# Side-chain replacements in an antibody Fv against a Caulobacter TonB-domain protein

The surface covered by the starting antibody Fv ran from an arginine-bearing loop through a largely polar helical stretch, with further residues near the C-terminus. It belonged to a TonB C-terminal domain-containing protein from Caulobacter. All structures and outcomes described here were computed, and no affinity was measured.

Target sequence: MTWKTTLAYAAAIAALGAAHSAAAEETRDFVTRPVWARTPSVNDMHNHYPVRAGTKGGKAVLECQIDAAGAFSGCTVTSEAPTDVDLGAAALKLSRLFRMKPKDAEGKPVDGRWLTLPIEWKPGRW

Starting design: VH: QVQLVESGGGVVQPGRSLRLSCAASGFTFSDYSMHWVRQAPGKGLEWVALIGRVSFFIYYSDSVKGRFTISRDNSKNTLYLQLKSLRPDDTAVYYCVGLGPDEPLGQWDHWGQGTLVTVSS VL: DIQMTQSPSSLSASIGDRVTITCRASRHINDYLNWYQHKPGRAPKLLIYEADKLRAGVPSRFSGSGSGTDFTFTISSLQPEDFATYYCQQDYDAPLAFGGGTKVDIK

The two are predicted to dock like this:
């Protein structure tokens, strides 16, 4: 299996129900079909993997707001596994390397909308 | 200031082994993904192998998979390439290449001078 | 695996000419396309990263453009020191890949 599967997971849409804020459901408009202009490379993924996470890999899930240029203007960590090994902090740094096209796959502008972004590190193959 | 210095090249017979080393200085070696790139005589550049900051993120080109082993020792600031079952088409100059963190991207491309491996009978 | 098709394989141009080299990826690689200059007896030198970003200290006559699968490298006014072989290289997915190279001869 190629490392490209890891990058594809970074673009995947996760469970939508968990993405809503607790105070006002449906107050945030989520992009469900993003079109990517840029995603992290194999080097970016490996250079940001935290050493404290060891050799098993791991996953973090972010919620990010998108600006008019398709960049993330703010991200928060909603989960990480395993905990306490800096995966969330690493994912936040990687989030700066994503760029969406200004419109999603349905032609709707992304500016001001939100995205659930899972980021997963899996071991490479020999 | 940044230096990558390859060593260990030489002339060997087919089927033999060599170990290449790359000594790094002038930067925080442990922050860098490291690569080997080779160029056969009269040919273009060919990527060979990648090792991430954590040594279990390792990838090889199909042309060397199963025969070459990339490794690193961060305590010695050294990258290695073990070449086994060498073939004449492995003849090339082998370059050590460091790619650092992605900020700022334009400042972290570091290549060594290369070391020549010649595989002939 | 991603193949990089680079053209032309060689070209000759006069000092002052505009030189254009193209590179096509077999799959969409976003903007993860680098351009290197390689002179005999020296290590390759990175000129352009992320398809269109000029590395610090590289003269402004060098430029790159493109995204996805089709990329272009341009020297706006060829200088004597630009005699070299130029390579595109994708770093989107492993295995990484170089184009076949373009030798630029100055006439």
């Amino acid at each position: 299996m190629t490392w490209k599967t890891t990058l594809a997971y970074a673009a995947a849409i996760a469970a939508l129900g968990a993405a809503h804020s607790a105070a006002a459901e449906e107050t945030r408009d989520f992009v469900t079909r993003p079109v990517w202009a840029r995603t992290p490379s194999v080097n970016d993924m490996h250079n940001h993997y935290p050493v404290r996470a060891g050799t098993k890999g791991g996953k973090a899930v972010l919620e990010c707001q998108i600006d008019a240029a398709g960049a993330f203007s703010g991200c928060t960590v909603t989960s990480e596994a395993p905990t306490d090994v800096d995966l969330g902090a690493a994912a936040l740094k990687l989030s700066r390397l994503f760029r969406m096209k200004p419109k999603d796959a349905e032609g709707k502008p992304v500016d001001g909308r939100w995205l659930t972004l899972p980021i997963e590190w899996k071991p490479g193959r020999w | 200031q940044v230096q990558l210095v390859e060593s260990g090249g030489g002339v060997v017979q087919p089927g033999r082994s060599l170990r290449l080393s790359c000594a790094a200085s002038g930067f925080t070696f442990s922050d860098y993904s490291m690569h080997w790139v080779r160029q056969a005589p009269g040919k273009g550049l060919e990527w060979v192998a990648l090792i991430g900051r954590v040594s279990f993120f390792i990838y090889y080109s199909d042309s060397v998979k199963g025969r070459f082993t990339i490794s690193r020792d961060n305590s010695k600031n050294t990258l290695y390439l073990q070449l086994k079952s060498l073939r004449p088409d492995d003849t090339a100059v082998y370059y050590c290449v460091g790619l650092g963190p992605d900020e700022p991207l334009g400042q972290w491309d570091h290549w060594g001078q290369g070391t020549l491996v010649t595989v002939s009978s | 695996d991603i193949q990089m098709t680079q053209s032309p394989s060689s070209l000759s141009a006069s000092i002052g000419d505009r030189v254009t080299i193209t590179c096509r990826a077999s799959r969409h690689i976003n903007d993860y396309l680098n351009w290197y200059q390689h002179k005999p007896g020296r290590a390759p030198k990175l000129l352009i990263y992320e398809a269109d970003k000029l590395r610090a200290g590289v003269p402004s006559r060098f430029s790159g453009s493109g995204s996805g699968t089709d990329f272009t490298f341009t020297i706006s006014s060829l200088q004597p020191e630009d005699f070299a072989t130029y390579y595109c290289q994708q770093d989107y997915d492993a295995p990484l890949a170089f184009g076949g190279g373009t030798k630029v001869d100055i006439k």

Residues were numbered sequentially along each chain, not by an antibody convention. Each mutant was built on and compared with the current lead, initially the starting design.

## 1. Heavy-chain Pro101

Replacing heavy-chain proline 101 with histidine made no appreciable difference in silico and was not retained. This CDR-H3 proline had only grazed target Asn47, and histidine found no steady partner. Neighboring heavy-chain Asp102 lost its contacts with target His48, apparently at little cost.

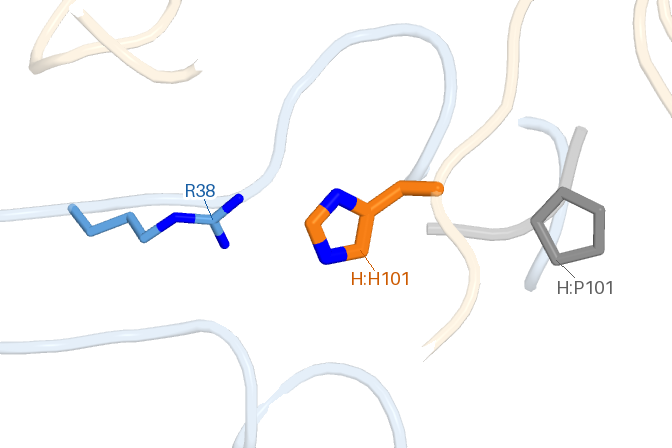
Heavy-chain proline 101 to histidine near target Arg38, with the old binder laid onto the new pose (old side chain gray, new orange, target blue). Each close-up shows one of several predicted models, with close polar atoms joined by dashes; some don't hold up in repeat predictions, and the text doesn't count them.

## 2. Heavy-chain Arg53

Heavy-chain arginine 53 to threonine was computed to be unfavorable and was dropped. The CDR-H2 arginine had packed against target Asn47 and hydrogen-bonded to its backbone. Threonine was probably too short to do the same, although the mutant could not be placed reliably.

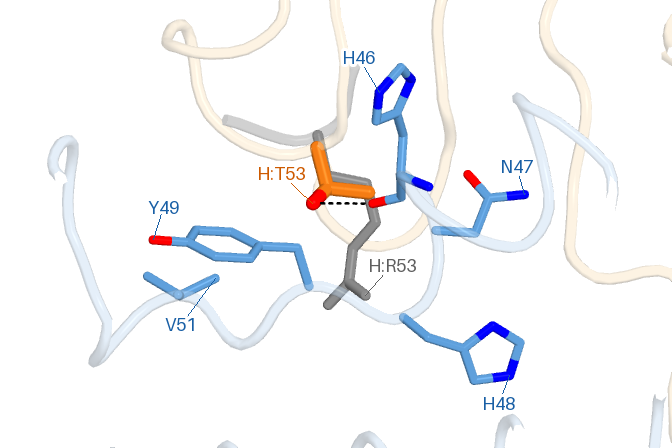
Heavy-chain arginine 53 to threonine, with target His46, Asn47 and Tyr49.

## 3. Heavy-chain Leu99

With heavy-chain leucine 99 changed to glutamate, the mutant outperformed the starting design in silico and became the current lead. Leucine had merely brushed target Asn43 and Asn47 from CDR-H3, whereas glutamate hydrogen-bonded to Asn47. A carboxylate plausibly suited these amides better than a hydrocarbon did. Target His46 also exchanged its contacts with heavy-chain Tyr59 for contacts with heavy-chain Ser33 and Leu50.

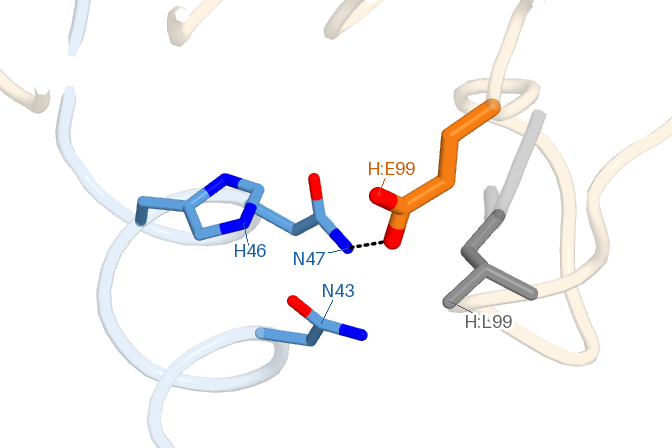
Heavy-chain leucine 99 to glutamate, with target Asn43, His46 and Asn47.

## 4. Heavy-chain Ser33 and light-chain Tyr92

Heavy-chain serine 33 to tyrosine, combined with light-chain tyrosine 92 to valine, was predicted to be very harmful, and both were discarded. The serine had hydrogen-bonded to target His46 and Asn47, while the original tyrosine had engaged target Thr39, Ser41 and the Val42 backbone. No dependable pose emerged. A bulky ring at heavy-chain 33 may have crowded the helix, but the two effects could not be separated.

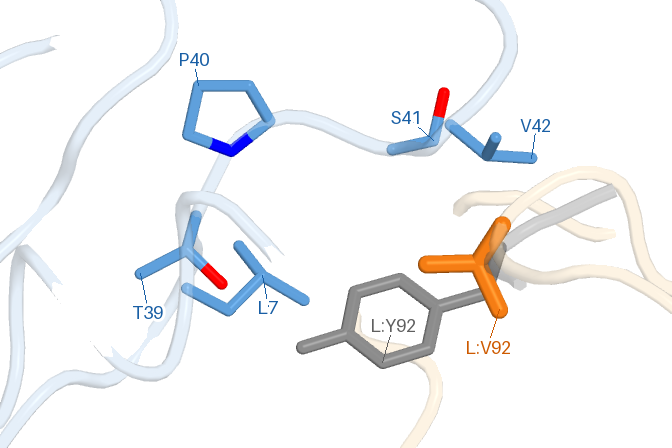
Light-chain tyrosine 92 to valine beside target Thr39, Ser41 and Val42, with the mutant laid onto the earlier pose.

## 5. Heavy-chain Phe57, light-chain Glu50 and Asp93

A mutant carrying heavy-chain phenylalanine 57 to valine, light-chain glutamate 50 to tryptophan and light-chain aspartate 93 to asparagine underperformed in silico and was set aside. The phenylalanine had rested against target His46, Tyr49 and Trp121; the light-chain residues had only skimmed target Arg38 and Val42, respectively. Lost aromatic packing was a plausible cause, but it was not tested alone and the new pose was uncertain.

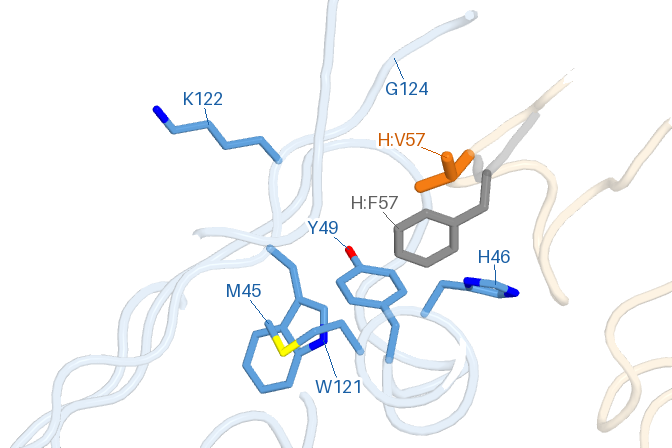
Heavy-chain phenylalanine 57 to valine, with target His46, Tyr49 and Trp121.

## 6. Heavy-chain Tyr59 and Leu105, light-chain Tyr32

Together, heavy-chain tyrosine 59 to phenylalanine, heavy-chain leucine 105 to glycine and light-chain tyrosine 32 to glutamate were computed to be highly unfavorable. None was kept, and the mutant had no reliable placement. Heavy-chain Tyr59 had packed against target Val42, and heavy-chain Leu105 against target Asn47 and His48. Light-chain Tyr32 had hydrogen-bonded to target Arg38, Asp44 and the Thr39 and Ser41 backbone. Glutamate might have been repelled by Asp44, while glycine left no side chain for packing.

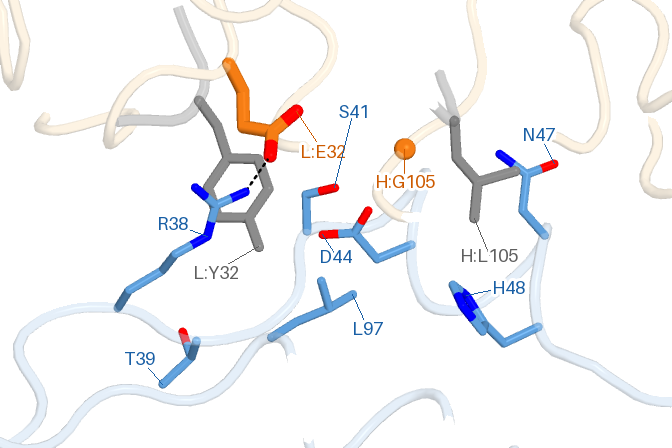
Light-chain tyrosine 32 to glutamate and heavy-chain leucine 105 to glycine, with target Arg38, Asp44, Asn47 and His48.

## 7. Heavy-chain Pro101, light-chain Asn30 and Tyr92

Heavy-chain proline 101 to arginine, light-chain asparagine 30 to aspartate and light-chain tyrosine 92 to lysine together outperformed the current lead by a wide margin in silico. All three were carried forward.

Where proline had lacked a steady partner, arginine formed a salt bridge with target Asp44, despite lying near the like-charged target Arg38. The new aspartate kept asparagine's contacts with Arg38 and the target Thr39 backbone, losing a bond to the target Ala37 backbone. Lysine gave up tyrosine's packing on target Ser41, preserved its bonds to target Thr39 and Val42, and added one to the Thr39 backbone. Better charge matching may have helped, though no replacement was isolated. The gain came even as heavy-chain Glu99 lost its bond to target Asn47.

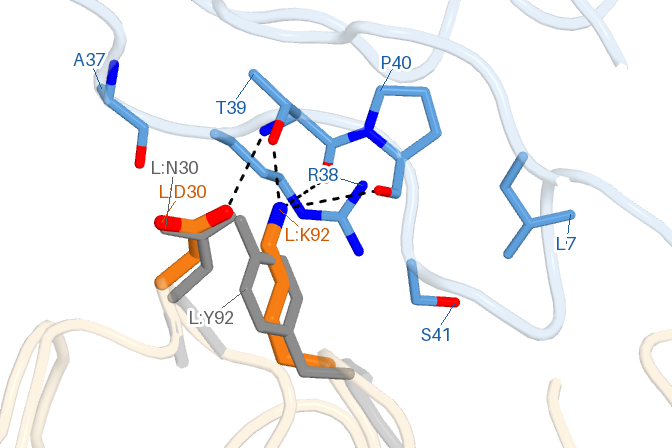
Light-chain tyrosine 92 to lysine and asparagine 30 to aspartate, with target Arg38, Thr39 and Ser41.

## 8. Light-chain Glu50

Light-chain glutamate 50 to arginine was predicted to be harmless but no improvement, so glutamate stayed. A salt bridge from CDR-L2 to target Arg38 gave way to neighboring positive charges. Tolerance of this reversal suggested that the bridge contributed little.

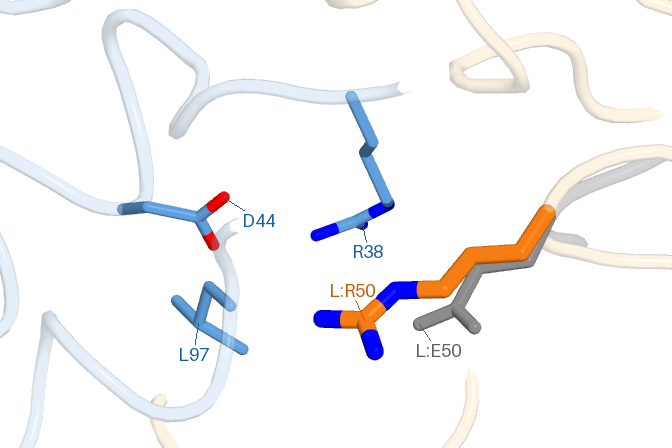
Light-chain glutamate 50 to arginine, with target Arg38 and Asp44.

## 9. Heavy-chain Ser33

Changing heavy-chain serine 33 to glycine was predicted to be helpful, and this mutant became the current lead. Serine had hydrogen-bonded to target His46 and Asn47; glycine held Asn47 through its backbone. Meanwhile, heavy-chain Glu99 switched its hydrogen bonding from target Asn43 to His46 and Asn47. Removing the CDR-H1 side chain may have made room for the carboxylate.

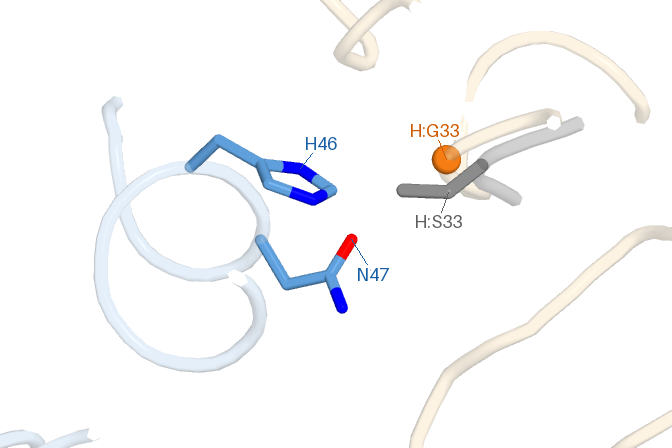
Heavy-chain serine 33 to glycine, with target His46 and Asn47.

## 10. Heavy-chain Gly100 and light-chain Pro95

The pairing of heavy-chain glycine 100 to tyrosine with light-chain proline 95 to threonine underperformed severely in silico and was abandoned. Glycine had lightly touched target Asn47, and proline, tyrosine and threonine all lacked steady target contacts. The contacts did not explain so large a decline. Because glycine and proline have unusual backbone preferences, CDR-H3 or CDR-L3 may have been strained.

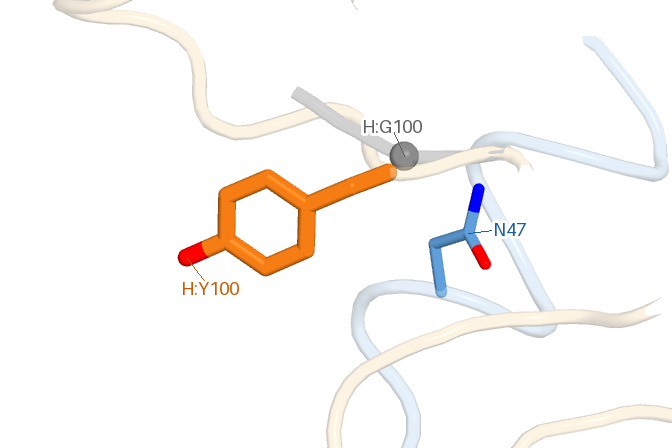
Heavy-chain glycine 100 to tyrosine, with target Asn47.

## 11. Heavy-chain Gly33 and Val54

Heavy-chain glycine 33 to serine, together with heavy-chain valine 54 to serine, was computed to be unfavorable; neither was kept. The restored serine hydrogen-bonded to target Asn47, as the glycine backbone had, but heavy-chain Glu99 swung from target His46 and Asn47 back to Asn43, reversing the shift in mutant 9. At heavy-chain 54, serine lost valine's packing against target Tyr49 and Val51. Both changes may have contributed.

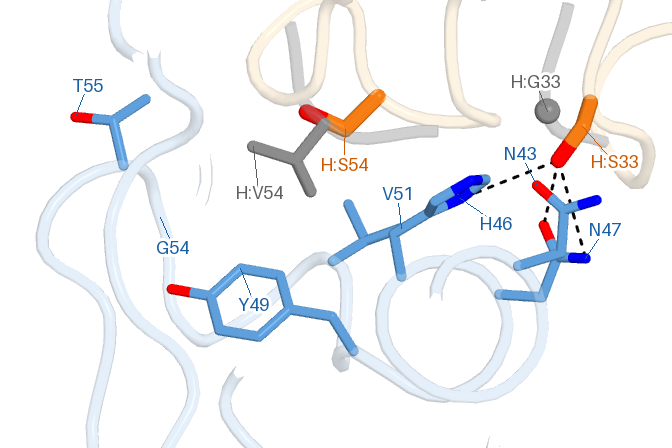
Heavy-chain valine 54 to serine and glycine 33 to serine, with target His46, Asn47, Tyr49 and Val51.

## 12. Heavy-chain Tyr32

The effect of heavy-chain tyrosine 32 to threonine was computed to be neutral, and the current lead stood. This CDR-H1 tyrosine had made only glancing contact with target Asn47 and threonine made no steady contact, so there was probably little to lose.

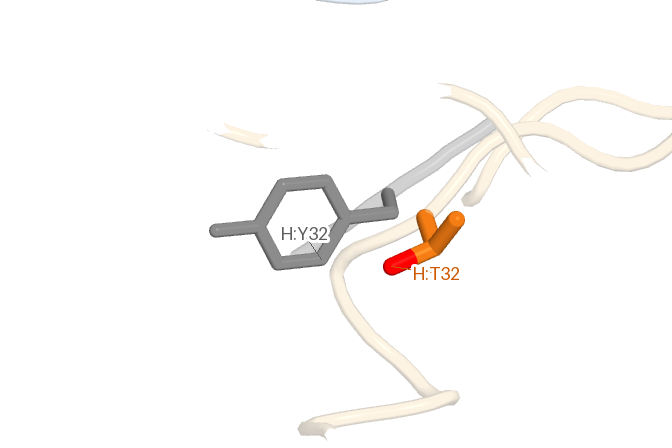
Heavy-chain tyrosine 32 to threonine, with no target residue close enough to be drawn.

## 13. Heavy-chain Val54 and Phe56

Heavy-chain valine 54 to leucine and phenylalanine 56 to tyrosine were jointly predicted to be helpful and entered the current lead. Leucine kept valine's packing on target Val51 but not on Tyr49. Phenylalanine had lain against target Thr55 and Pro123; tyrosine covered target Tyr49, Gly54 and Thr55, hydrogen-bonded to the Val51 backbone and paired backbones with Gly124. Heavy-chain Phe57 and Ile58 also gained contacts with target Lys122, Arg125 and Trp126, suggesting that CDR-H2 had settled more closely along the target's C-terminal strand.

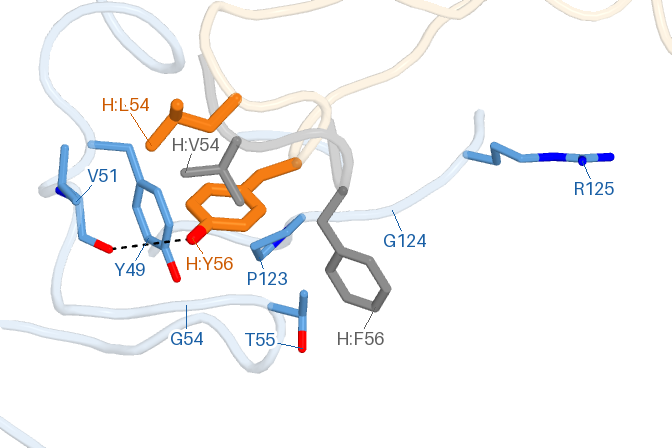
Heavy-chain phenylalanine 56 to tyrosine and valine 54 to leucine, with target Tyr49, Val51, Thr55 and Gly124.

## 14. Heavy-chain Leu54 and Tyr59, light-chain Tyr32

Combining heavy-chain leucine 54 to proline, heavy-chain tyrosine 59 to asparagine and light-chain tyrosine 32 to phenylalanine was predicted to be strongly harmful, and all were rejected. Proline packed on target His46 and Tyr49 instead of Val51, and heavy-chain Tyr56 lost its backbone bond to target Gly124. Asparagine scarcely reached target Val42 and Trp126, where tyrosine had packed. Phenylalanine still lay against target Arg38 and Ser41 but made none of the former hydrogen bonds. Any of these losses could have mattered.

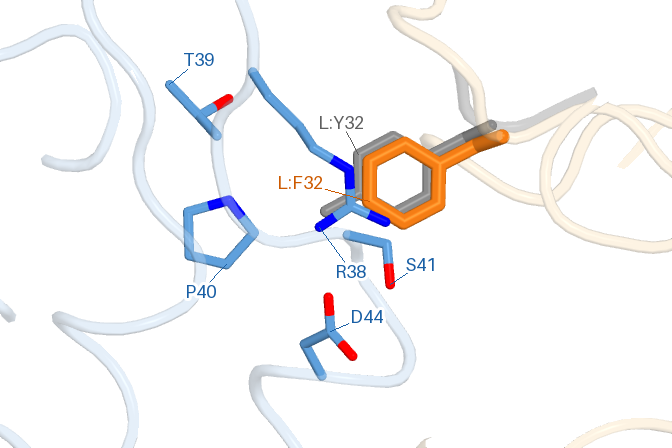
Light-chain tyrosine 32 to phenylalanine, with target Arg38, Ser41 and Asp44.

## 15. Heavy-chain Leu50

With heavy-chain leucine 50 replaced by histidine, the mutant underperformed in silico, so leucine remained. Leucine had packed against target His46, which the new ring hardly touched. Heavy-chain Glu99 also lost its bonds to target His46 and Asn47, suggesting that the nonpolar CDR-H2 side chain had supported this polar network.

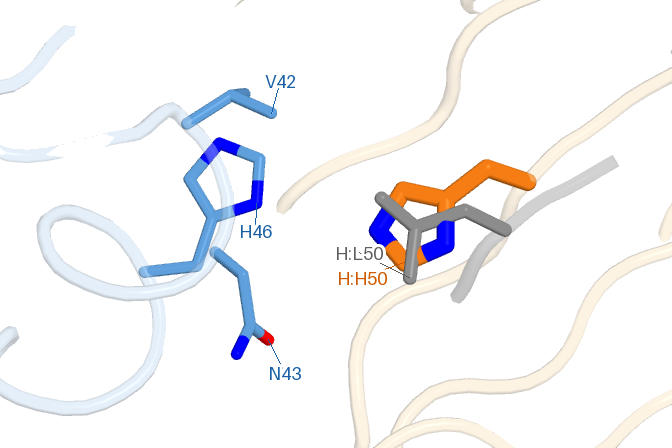
Heavy-chain leucine 50 to histidine, with target Val42, Asn43 and His46.

## 16. Heavy-chain Tyr56

Reverting heavy-chain tyrosine 56 to phenylalanine was predicted to be harmless, without gain, and tyrosine was retained. The bond to the target Val51 backbone disappeared, but packing on target Tyr49, Gly54 and Thr55 and backbone pairing with Gly124 survived. The hydroxyl thus seemed dispensable, pointing to heavy-chain Leu54 as the likelier source of the gain in mutant 13.

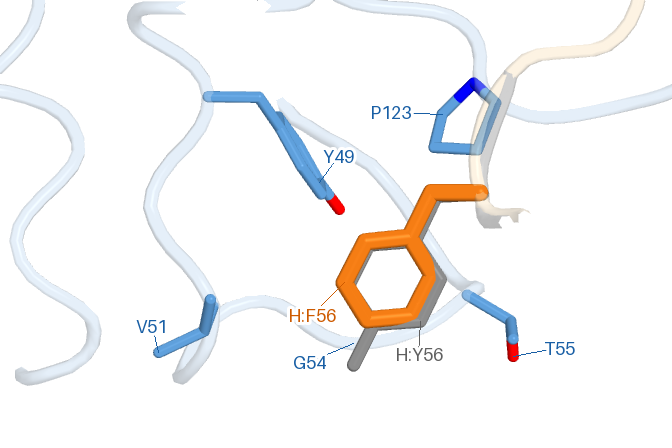
Heavy-chain tyrosine 56 to phenylalanine, with target Tyr49, Val51, Gly54 and Thr55.

## 17. Heavy-chain Leu50 and light-chain Tyr32

Heavy-chain leucine 50 to asparagine with light-chain tyrosine 32 to lysine was computed to be unfavorable and was not adopted. Asparagine traded packing on target His46 for a hydrogen bond, and heavy-chain Glu99 again lost its bonds to target His46 and Asn47. Lysine kept contacts with target Thr39, Pro40 and Ser41, but lost tyrosine's bonds to target Arg38 and Asp44 and brought positive charge near Arg38. Either replacement might have been responsible.

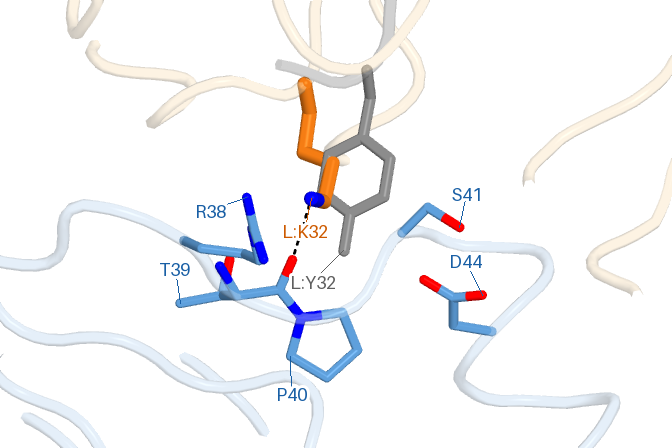
Light-chain tyrosine 32 to lysine, with target Arg38, Thr39, Ser41 and Asp44.

## The best design and the target's preferences

Mutant 13 was the best overall, far outperforming the starting design in silico, with a confidently predicted interface. It carried heavy-chain Gly33, Leu54, Tyr56, Glu99 and Arg101, and light-chain Asp30 and Lys92.

Final design: VH: QVQLVESGGGVVQPGRSLRLSCAASGFTFSDYGMHWVRQAPGKGLEWVALIGRLSYFIYYSDSVKGRFTISRDNSKNTLYLQLKSLRPDDTAVYYCVGEGRDEPLGQWDHWGQGTLVTVSS VL: DIQMTQSPSSLSASIGDRVTITCRASRHIDDYLNWYQHKPGRAPKLLIYEADKLRAGVPSRFSGSGSGTDFTFTISSLQPEDFATYYCQQDKDAPLAFGGGTKVDIK

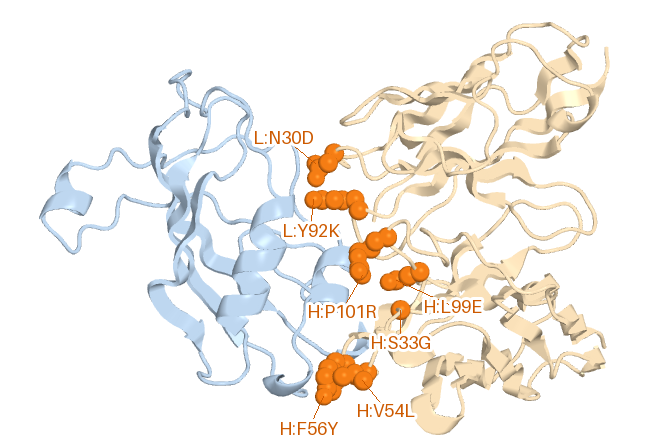
The final complex, with the target pale blue, the binder pale orange and side chains differing from the start as orange spheres.

Around target His46 and Asn47, the predictions favored a carboxylate at heavy-chain 99, glycine at 33, nonpolar leucine at 50 and a long hydrogen-bond donor at 53. Along target Tyr49, Val51 and the C-terminal strand, they favored leucine at heavy-chain 54 and either tested aromatic ring at 56. Rings at heavy-chain 57 and 59 also appeared useful, although they were only changed in combinations.

From target Arg38 to Asp44, the predictions favored light-chain Asp30 and Lys92 with heavy-chain Arg101 as a set, though the arginine's salt bridge was not among the final contacts. Light-chain Tyr32 supplied both packing and hydrogen bonds there, and every mutant lacking it underperformed, always alongside other replacements.

The predictions argued against shortening heavy-chain Arg53 or placing polar residues at heavy-chain 50. Less certainly, they disfavored bulk at heavy-chain 33, serine or proline at heavy-chain 54, and replacing heavy-chain Gly100 and light-chain Pro95 together.